Engineer: The target is the EfeO-type cupredoxin-like domain-containing protein from Streptococcus, and its sequence is: MIILKKSVPARIVFDRKDPSPCLDQIVFPDFGVHADLPMGEEYVVEITPEQAGEFGFACGMNMMHGKMIVE
The starting antibody, VH then VL, is: VH: QVQLVQSGAEVRKPGASVTVSCKTSGYTFTDHAMVWVRQAPGQGLEWMGVIRADDGGAYFAQKFKGRVTLTRDTSTSTVFMELSSLRSDDTAIYYCARMQSTYNNPMPGAGLGFWGQGTLVTVSS VL: DIVMTQSPLSLPVTPGEAASISCRSSQSLLHENFEESVDWYLQKPGQSPQLLIYLASNRHTGVPHRFSGSGSGTEFTLKISRVEAEDVGVYYCMQAYGYPTFGQGTKVEIK

Predicted complex (target, then binder):
């Protein structure tokens, strides 16, 4: 679970070590982010959330799920 | 109400192929992924693969890669599972099951909230 | 593949008794950014499986509150606070990472 502040720029770091094809991509549907995750490298998703609430994110096949809370 | 209705039982010989259909109703077909799970007689559940109903993207457990094909027909809201090069140990009940989450709302997770009634596939010589 | 090992494999219970089923994963399911995707399913005799718990601890819609899930890392538990006759069947855990796997099942029956 990731906690962010409304209107504050955030950097979300993904360090992919799992070869699962689901983790080829990370998707934040409410923020229009669809990013490839390179194996064995850090990838940074940059988001400035403008609305408070709870937002989900998932791998490309929607199998691994995360939650982002904006306060 | 959500319904997943599968095609009827099948009997095949080793080396043949079989296709099981899963016709859906009561929800927006293209919003959810569909999973296939099988259960050999007296055995536990085995995850086979998943297909996105919106674009047809799919992937499979390594055990089934190369032998299973998942497709869908959005005009009939139906998913199809084809298993080829059948062996006697492929005898099982095959289930389709719908993932709870949608593409635009992953919060409910990958839980399989609705299941078809199962289709017995018997492979015998 | 991640192996899910259930214990016990057979669980005879008296109605009204509490029951506890554990599931151990062969590797940690903790991720820095992701929720732990462990589900619990019940397959009643002659029926398709049904979802009870998703994401380790969330009850699926319509599941009675006597069912609860807990755990983290490699250890996950399903508890039934007061077993009823309708709860008999085989319980499966599943990890839902990119290549999901089920545990081998726990048969719960009234003794």
């Amino acid at each position: 679970m990731i906690i962010l502040k409304k209107s504050v720029p955030a950097r979300i770091v993904f360090d992919r070590k799992d070869p699962s094809p689901c983790l080829d991509q990370i998707v934040f549907p409410d923020f229009g982010v669809h990013a490839d995750l390179p194996m064995g490298e850090e990838y940074v998703v940059e988001i400035t959330p403008e609305q408070a609430g709870e937002f989900g994110f998932a791998c490309g096949m929607n199998m691994m799920h995360g939650k982002m809370i904006v306060e | 109400q959500v319904q997943l209705v599968q095609s009827g039982a099948e009997v095949r010989k080793p080396g043949a192929s079989v296709t099981v259909s899963c016709k859906t109703s009561g929800y927006t077909f293209t919003d959810h992924a569909m999973v296939w799970v099988r259960q050999a007689p007296g055995q536990g559940l085995e995850w086979m693969g998943v297909i996105r109903a919106d674009d047809g993207g799919a992937y499979f457990a390594q055990k089934f890669k190369g032998r299973v094909t998942l497709t869908r027909d959005t005009s009939t809201s139906t998913v199809f599972m084809e298993l080829s090069s059948l062996r006697s140990d492929d005898t099982a009940i095959y289930y389709c099951a719908r993932m709870q989450s949608t593409y635009n709302n992953p919060m409910p997770g990958a839980g399989l909230g609705f299941w078809g009634q199962g289709t017995l596939v018997t492979v015998s010589s | 593949d991640i192996v899910m090992t259930q214990s016990p494999l057979s669980l005879p219970v008296t109605p009204g008794e509490a029951a506890s089923i554990s599931c151990r994963s062969s590797q940690s399911l903790l991720h820095e950014n992701f929720e732990e995707s462990v589900d619990w399913y019940l397959q009643k005799p002659g029926q398709s499986p049904q979802l009870l718990i998703y994401l380790a601890s969330n009850r699926h819609t319509g599941v009675p509150h006597r069912f609860s899930g807990s755990g983290s890392g490699t250890e996950f538990t399903l508890k039934i606070s007061r077993v009823e006759a309708e709860d008999v069947g085989v319980y499966y855990c599943m990890q839902a990472y990119g290549y999901p796997t089920f545990g081998q099942g726990t048969k719960v029956e009234i003794k």
Nothing here is measured: structures and outcomes alike are computed, with each sequence change judged by how well a structure prediction model rates the resulting interface.

Engineer: Numbering each chain sequentially, take VH N104E + P106V + M107Y first. What do those CDR-H3 residues do in the parent?

Analyst: Pro106 is the busy one. It packs against the target's Pro29, Gly56, Phe57, Ala58 and His65, and its backbone hydrogen-bonds to His65. Met107 lies along Glu54, Phe55, Gly56 and Lys67, while Asn104 only grazes Pro29. The modelled interface deteriorates with the three replacements, so the parent stays. Val106 now reaches only Phe55, plus a backbone pairing with Gly56, and Tyr107 keeps just Lys67. The likely reason is this lost packing, though the trio can't be separated.

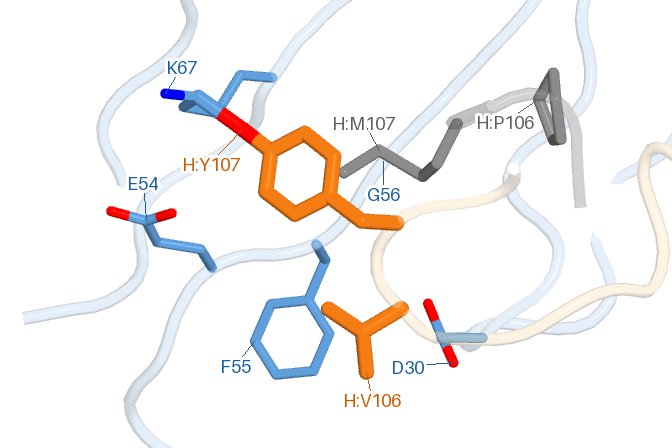
VH P106V + M107Y, with the old side chains in gray, the new ones in orange and the target's Asp30, Glu54, Phe55, Gly56 and Lys67 in blue. Here and below, any dashes link polar atoms that lie close in one sampled model; the discussion ignores those that don't recur across predictions.

Engineer: On the light chain, what about VL F34L + A96Y?

Analyst: Phe34, in CDR-L1, sits among the target's Phe14, Leu23, Ile26, Phe57, Met64 and His65. Ala96, in CDR-L3, has only slight contact with Met63 and Met64. This mutant is expected to hurt, and the parent is kept. The model no longer places the binder with assurance, so no new contacts can be read. Leucine is greasy too but smaller and not aromatic, which may leave that pocket poorly filled; the added bulk of Tyr96 could equally be at fault.

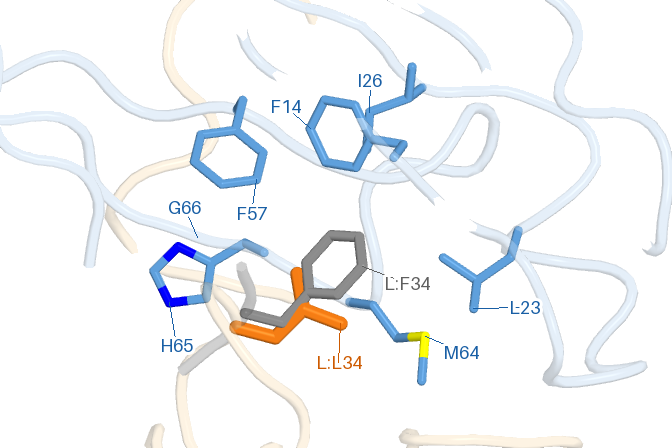
VL F34L beside the target's Phe14, Leu23, Ile26, Phe57, Met64, His65 and Gly66.

Engineer: Next, VH D54S + M99I.

Analyst: Asp54, in CDR-H2, has no steady contact with the target. Met99, in CDR-H3, packs against the target's Asn62 and Met63. The pair is predicted to be tolerated, with no real change, and neither replacement is carried forward. Ile99 covers the same two residues and Ser54 still touches nothing steadily. One greasy side chain of moderate size probably does the job of another at position 99.

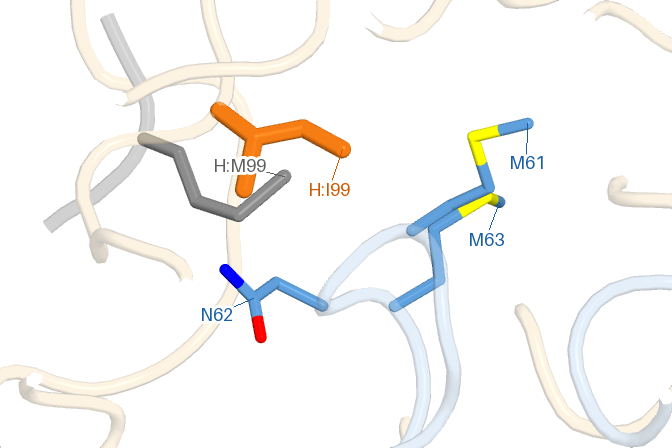
VH M99I beside the target's Met61, Asn62 and Met63.

Engineer: Back to Pro106: VH P106L + G109Y, together with VL Y99F?

Analyst: Pro106 has the contacts described before. VH Gly109 barely meets the target's His65, and VL Tyr99, in CDR-L3, rests on Pro21. The modelled interaction gets weaker, and the parent stands. Leu106 keeps Pro29, Gly56, Phe57 and Ala58 but loses His65, including the backbone hydrogen bond. Tyr109 adds little, and Phe99 still rests on Pro21. The loss at His65 is a plausible cause, but not an isolated one.

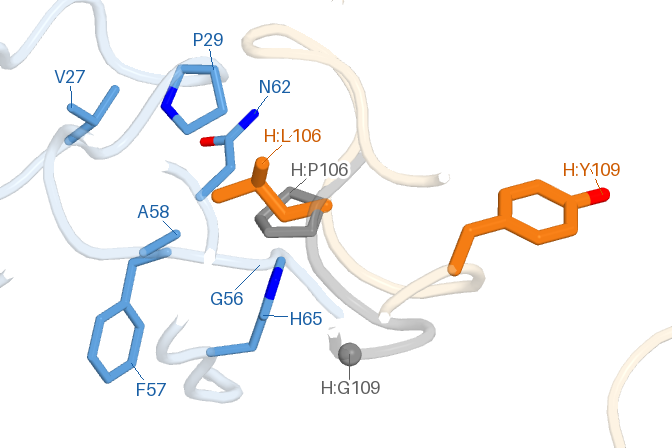
VH P106L + G109Y beside the target's Val27, Pro29, Gly56, Phe57, Ala58, Asn62 and His65.

Engineer: And a larger side chain there, in VH V50W + P106F with VL N33L?

Analyst: In the parent, VH Val50 only brushes the target's Met61, and VL Asn33, in CDR-L1, packs on Phe14 and Phe57. This mutant is predicted to be damaging, so it is dropped. Some contacts do grow: Trp50 packs on Met61, and Leu33 adds Ile2 to the two phenylalanines. Phe106, however, touches only Pro29, Ala58 and His65, and VH Met107 lets go of Phe55 and Gly56. Extra bulk in the heavy chain may disturb its neighbours more than it helps.

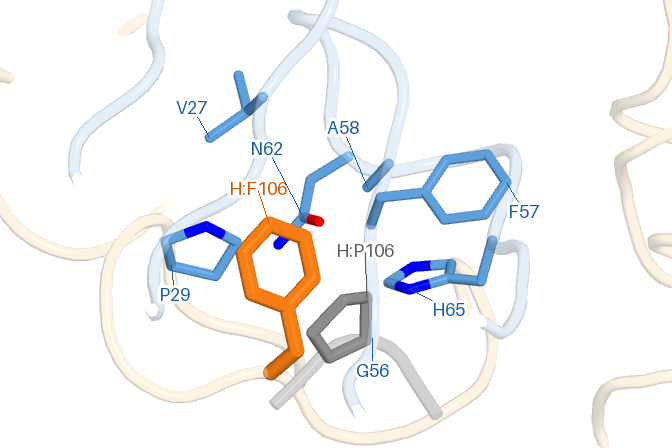
VH P106F beside the target's Val27, Pro29, Gly56, Phe57, Ala58, Asn62 and His65.

Engineer: Then VH A58T + M99I with an aromatic at the other position, VL N33F.

Analyst: VH Ala58 makes only slight contact with the target's Met61; Met99 and VL Asn33 are as before. The three together are predicted to be tolerated, with no clear gain or loss, and the parent is unchanged. Phe33 reaches Ile2, Ile12, Val13, Phe14 and Phe57, and its backbone pairs with that of Met1. Ile99 keeps Met63 but not Asn62, and VL Glu35 gives up its hydrogen bond to Met1. The contacts alone don't explain why so much new packing brings no gain.

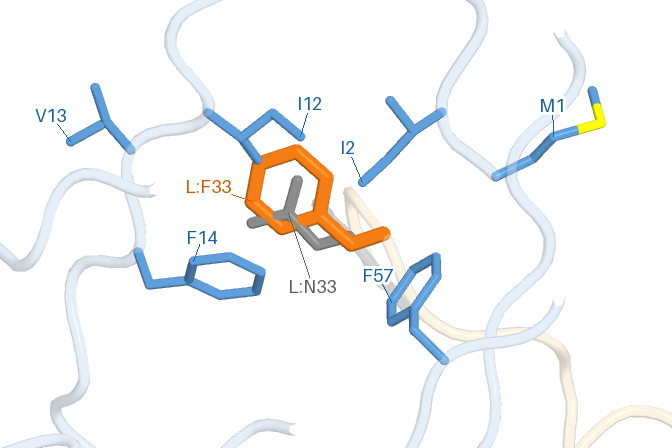
VL N33F beside the target's Met1, Ile2, Ile12, Val13, Phe14 and Phe57.

Engineer: What if both of those CDR-L1 neighbours become polar, as in VL N33Q + F34T?

Analyst: Asn33 touches the target's Phe14 and Phe57, and Phe34 fills the pocket that runs from Leu23 to His65. The modelled interface deteriorates badly, and the parent remains. The predicted pose is too uncertain to list any new contacts. Threonine is small and partly polar, so it probably can't replace a phenylalanine among greasy residues, although Gln33 changes at the same time.

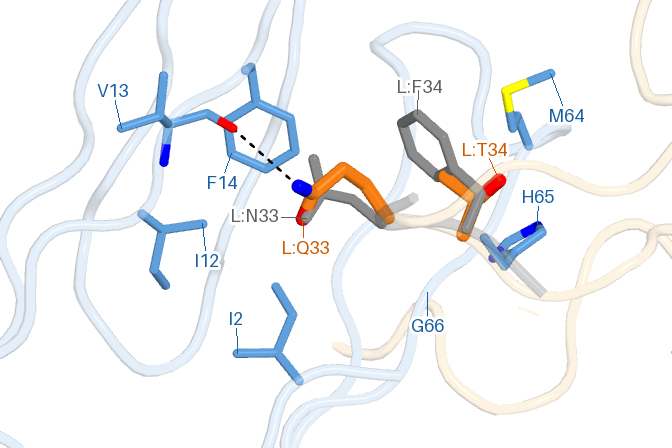
VL N33Q + F34T beside the target's Ile2, Ile12, Val13, Phe14, Met64, His65 and Gly66.

Engineer: Now VH A110Y with VL A96G + G98D.

Analyst: VH Ala110, in CDR-H3, packs on the target's Met63. VL Ala96 and Gly98 both sit lightly near Met64, the first also by Met63 and the second by Ser20. The mutant comes out level with the parent, which is kept. Tyr110 still packs on Met63, and Asp98 hydrogen-bonds to Ser20. Asp98 also lies close to the target's Asp18, and that like charge may offset the new bond.

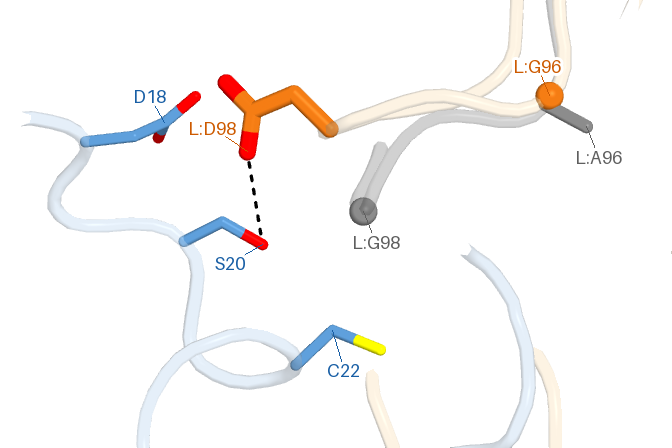
VL A96G + G98D beside the target's Asp18, Ser20 and Cys22.

Engineer: How much does the tyrosine in CDR-H2 matter? Take VH Y59A + A110G.

Analyst: Tyr59 packs on the target's Cys22, Met61 and Met63, and Ala110 on Met63. Losing both side chains is predicted to be tolerated, with little change either way, and the parent is retained. Ala59 touches only Pro21, while the backbone of Gly110 hydrogen-bonds to His65. The tyrosine's contacts therefore seem to carry little of the predicted interaction.

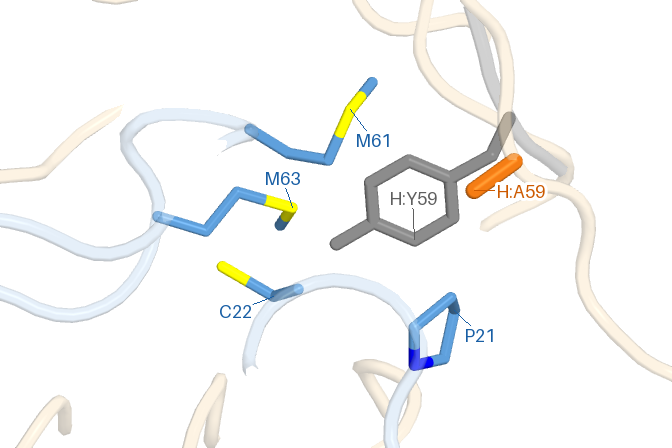
VH Y59A beside the target's Pro21, Cys22, Met61 and Met63.

Engineer: VL N33F comes up again, this time with VH A33P.

Analyst: VH Ala33, in CDR-H1, has no steady contact with the target, and VL Asn33 packs on Phe14 and Phe57. This mutant is predicted to be advantageous, and both replacements carry forward into a new parent. Phe33 again spreads over Ile2, Ile12, Val13, Phe14 and Phe57 and pairs with the backbone of Met1. Pro33 makes only faint contact with Met61 and Asn62. Greasy, aromatic packing by Phe33 is the likelier source, but the same replacement brought no gain in other company, so the proline may contribute.

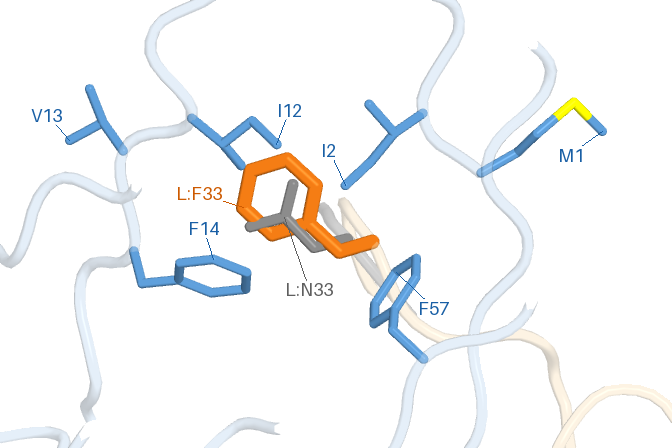
VL N33F beside the target's Met1, Ile2, Ile12, Val13, Phe14 and Phe57.

Engineer: From that parent, VH S101R + G109D with VL Y99D?

Analyst: In CDR-H3, Ser101 now hydrogen-bonds to the target's Asn62 and His65, and Gly109 only grazes His65. VL Tyr99 packs on Ser20 and Pro21. The modelled interaction gets weaker, and the new parent holds. Arg101 actually keeps its hydrogen bonds and packs on both residues, but Asp99 is left with a faint touch on Pro21. Swapping an aromatic ring for a small charged group probably costs packing there; VH Pro106 also loses Pro29 and Phe57.

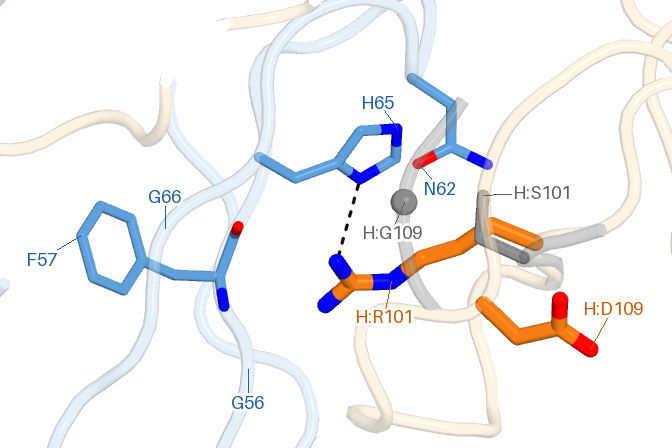
VH S101R + G109D beside the target's Gly56, Phe57, Asn62, His65 and Gly66.

Engineer: VH V50S + VL F34T puts threonine back at that light-chain position. What follows?

Analyst: In this parent, VH Val50 packs on the target's Met61 and Met63, and VL Phe34 on Leu23, Ile26, Phe57, Met64 and His65. The mutant is expected to hurt a great deal, so neither replacement is kept. Thr34 holds only Met64 and His65, and Ser50 barely meets the two methionines. Both changes trade greasy surface for smaller, more polar groups, which fits the large predicted loss.

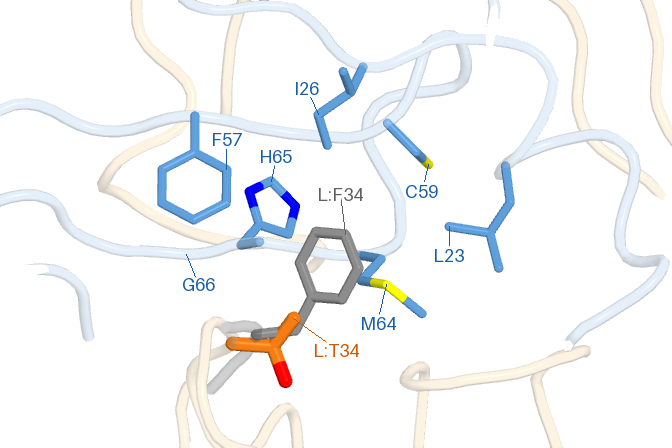
VL F34T beside the target's Leu23, Ile26, Phe57, Cys59, Met64, His65 and Gly66.

Engineer: And a whole stretch of CDR-L1, VL F33M + F34G + E35Q?

Analyst: Phe33 and Phe34 have the contacts already given, while Glu35 pairs backbone to backbone with the target's His65 and packs on Lys67. The three replacements are predicted to be severely damaging, and the parent is unchanged. No pose is reliable enough to show what the new residues touch. Glycine has no side chain to fill the pocket Phe34 occupied, which probably matters, but the other two changes can't be excluded.

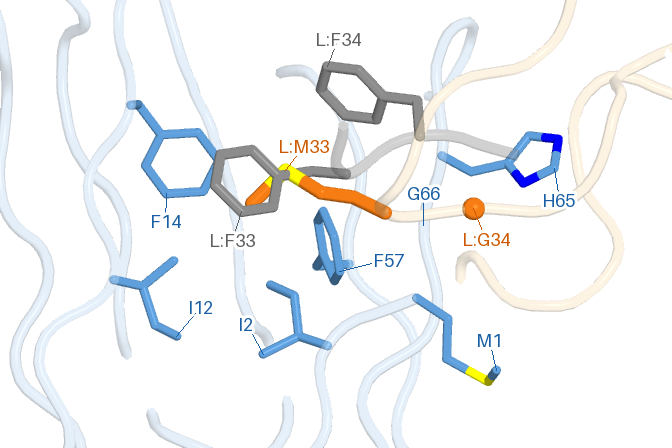
VL F33M + F34G beside the target's Met1, Ile2, Ile12, Phe14, Phe57, His65 and Gly66.

Engineer: On the heavy chain, VH Y59K + Y103L + P106V.

Analyst: Tyr59 packs on the target's Cys22, Met61 and Met63, Tyr103 on Asn62, and Pro106 on its usual group around His65. The trio is predicted to be tolerated, leaving the interface about as good, and the parent is kept. Lys59 forms a salt bridge with Asp24 and packs on Pro21 and Met61. Leu103 makes only slight contact, and Val106 retains every contact of the proline, backbone hydrogen bond included. That preserved packing may be why valine is acceptable here.

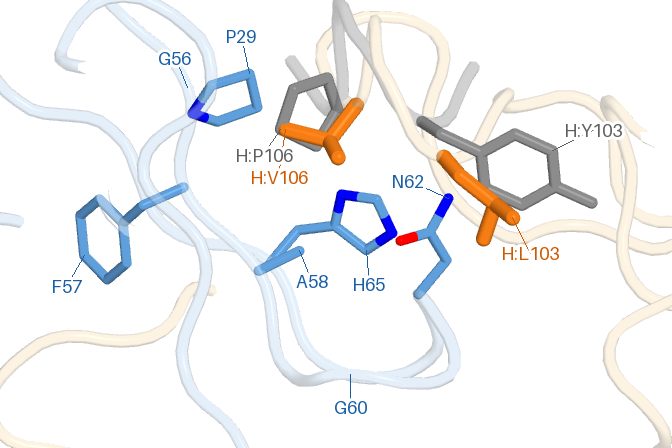
VH Y103L + P106V beside the target's Pro29, Gly56, Phe57, Ala58, Gly60, Asn62 and His65.

Engineer: Does the proline in CDR-H1 earn its place? Consider VH P33A + G57K + T102S.

Analyst: Pro33 has faint contact with the target's Met61 and Asn62, Gly57 with Met61 alone, and the backbone of Thr102 hydrogen-bonds to Asn62. The result is neutral, and the parent, proline included, stays. Lys57 gains a salt bridge with Asp24 and packs on Met61, while Ser102 keeps the backbone bond. The new charge pairing could be masking a small cost elsewhere, so the proline's value remains open.

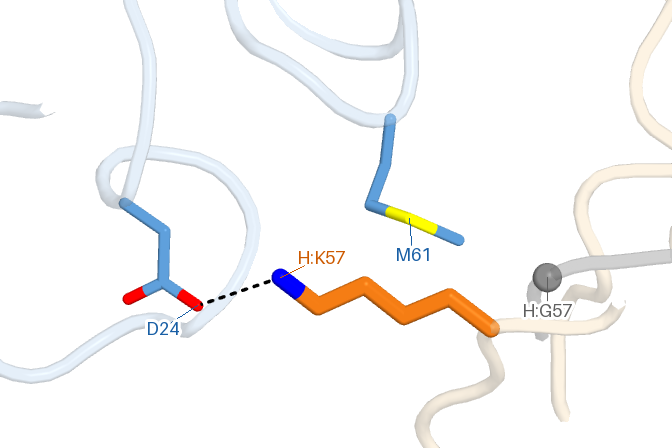
VH G57K beside the target's Asp24 and Met61.

Engineer: Now VH H32N + M99I with VL Y97R.

Analyst: His32, in CDR-H1, has no steady contact with the target. Met99 packs on Asn62 and Met63, and VL Tyr97, in CDR-L3, on Met64. The modelled interface improves by a large margin, and all three replacements enter the new parent. Arg97 forms a salt bridge with Asp18, and its backbone hydrogen-bonds to Ser20. Asn32 hydrogen-bonds to Asn62, Ile99 keeps the methionine's contacts, and VH Arg52 gains a salt bridge with Asp24. Opposite charges meeting at Asp18 are a likely contributor, but the three are not tested apart.

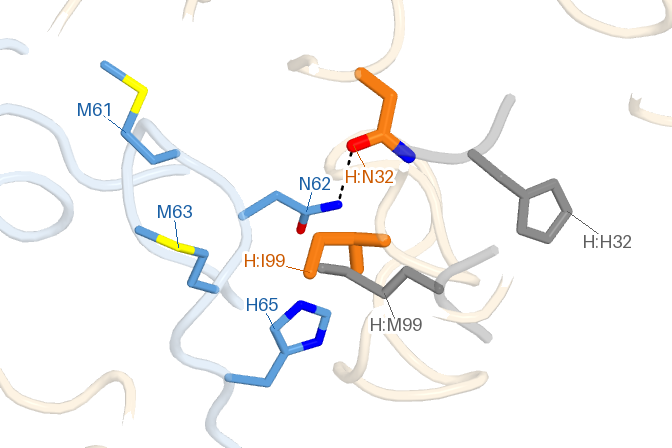
VH H32N + M99I beside the target's Met61, Asn62, Met63 and His65.

Engineer: With that parent, VH D54E + N104H and VL F34K?

Analyst: VH Asp54 grazes the target's His34 and Asn104 grazes Pro29. VL Phe34 is now buried among Leu23, Ile26, Phe57, Ala58, Cys59, Met64 and His65. The modelled interaction gets far weaker, and the parent remains. Again the model can't settle the binder, so the new contacts are unknown. A charged lysine in such greasy surroundings is the probable culprit, as the other two positions touch little.

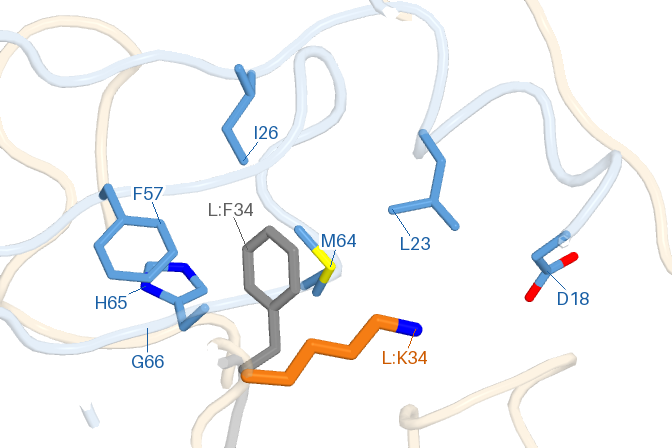
VL F34K beside the target's Asp18, Leu23, Ile26, Phe57, Met64, His65 and Gly66.

Engineer: And VH R52Q with VL F34L + S37N?

Analyst: VH Arg52 forms a salt bridge with the target's Asp24, hydrogen-bonds to the backbone of Gly60 and packs on Met61. VL Phe34 is as just described, and the side chain of Ser37 hydrogen-bonds to the backbone of Met63. The mutant is predicted to be strongly damaging, and the parent stands. Gln52 barely touches Gly60. Leu34 keeps Phe57, Met64 and His65 but loses the rest of the pocket, and Asn37 bonds to the backbone of His65 instead. Lost charge pairing and lost packing both fit, and can't be divided.

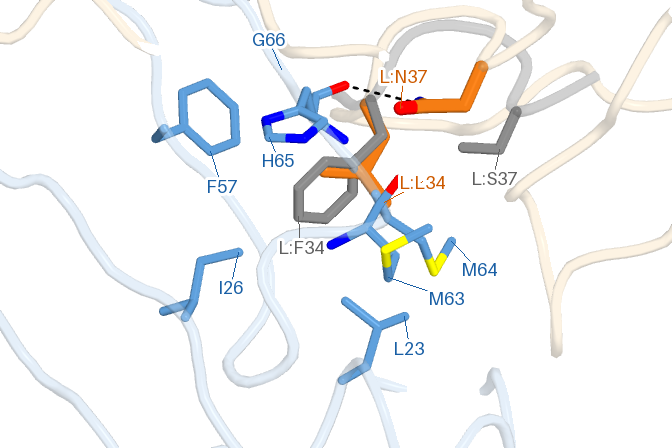
VL F34L + S37N beside the target's Leu23, Ile26, Phe57, Met63, Met64, His65 and Gly66.

Engineer: So which design is the overall best?

Analyst: It is the current parent, the start plus VH H32N + A33P + M99I and VL N33F + Y97R, predicted to be far better than the start: VH: QVQLVQSGAEVRKPGASVTVSCKTSGYTFTDNPMVWVRQAPGQGLEWMGVIRADDGGAYFAQKFKGRVTLTRDTSTSTVFMELSSLRSDDTAIYYCARIQSTYNNPMPGAGLGFWGQGTLVTVSS VL: DIVMTQSPLSLPVTPGEAASISCRSSQSLLHEFFEESVDWYLQKPGQSPQLLIYLASNRHTGVPHRFSGSGSGTEFTLKISRVEAEDVGVYYCMQARGYPTFGQGTKVEIK

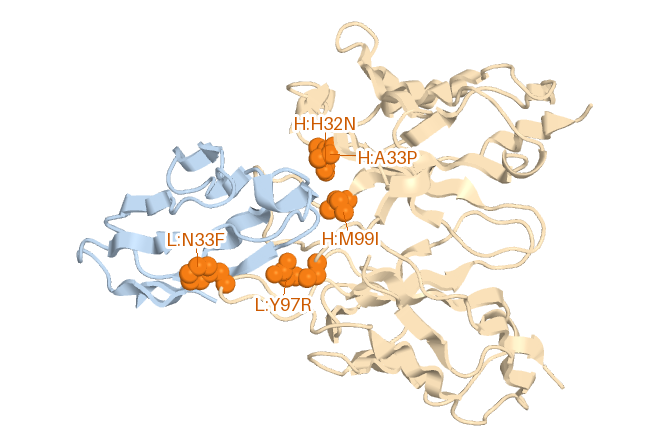
The whole final complex, with the target in pale blue, the binder in pale orange and the side chains that differ from the start as orange spheres.

Engineer: What does this target want from a binder?

Analyst: Above all, the predictions favor a phenylalanine at VL 34, in the greasy pocket formed by Leu23, Ile26, Phe57 and Met64. Leucine, threonine, glycine and lysine there all appear in losing mutants, always with partners, so avoid small, polar or charged groups. Next door, VL 33 suits phenylalanine against Ile2, Ile12, Phe14 and Phe57, although its gain shows in only one of two combinations.

The acidic spots reward positive charge more selectively. Arginine at VL 97 facing Asp18 belongs to the most improved mutant, and arginine at VH 52 facing Asp24 looks worth keeping. Yet lysine at VH 57 or 59 also reaches Asp24 without a net gain.

Around Met61 to Met63, VH 99 accepts methionine or isoleucine, and asparagine at VH 32 can bond to Asn62. VH 50 is best left as valine, since tryptophan and serine both sit in losing mixtures. At VH 106, keep a compact proline: leucine and phenylalanine accompany losses, while valine is tolerated once and not another time. VH 59 and 110 are forgiving, so they are the safer places to vary.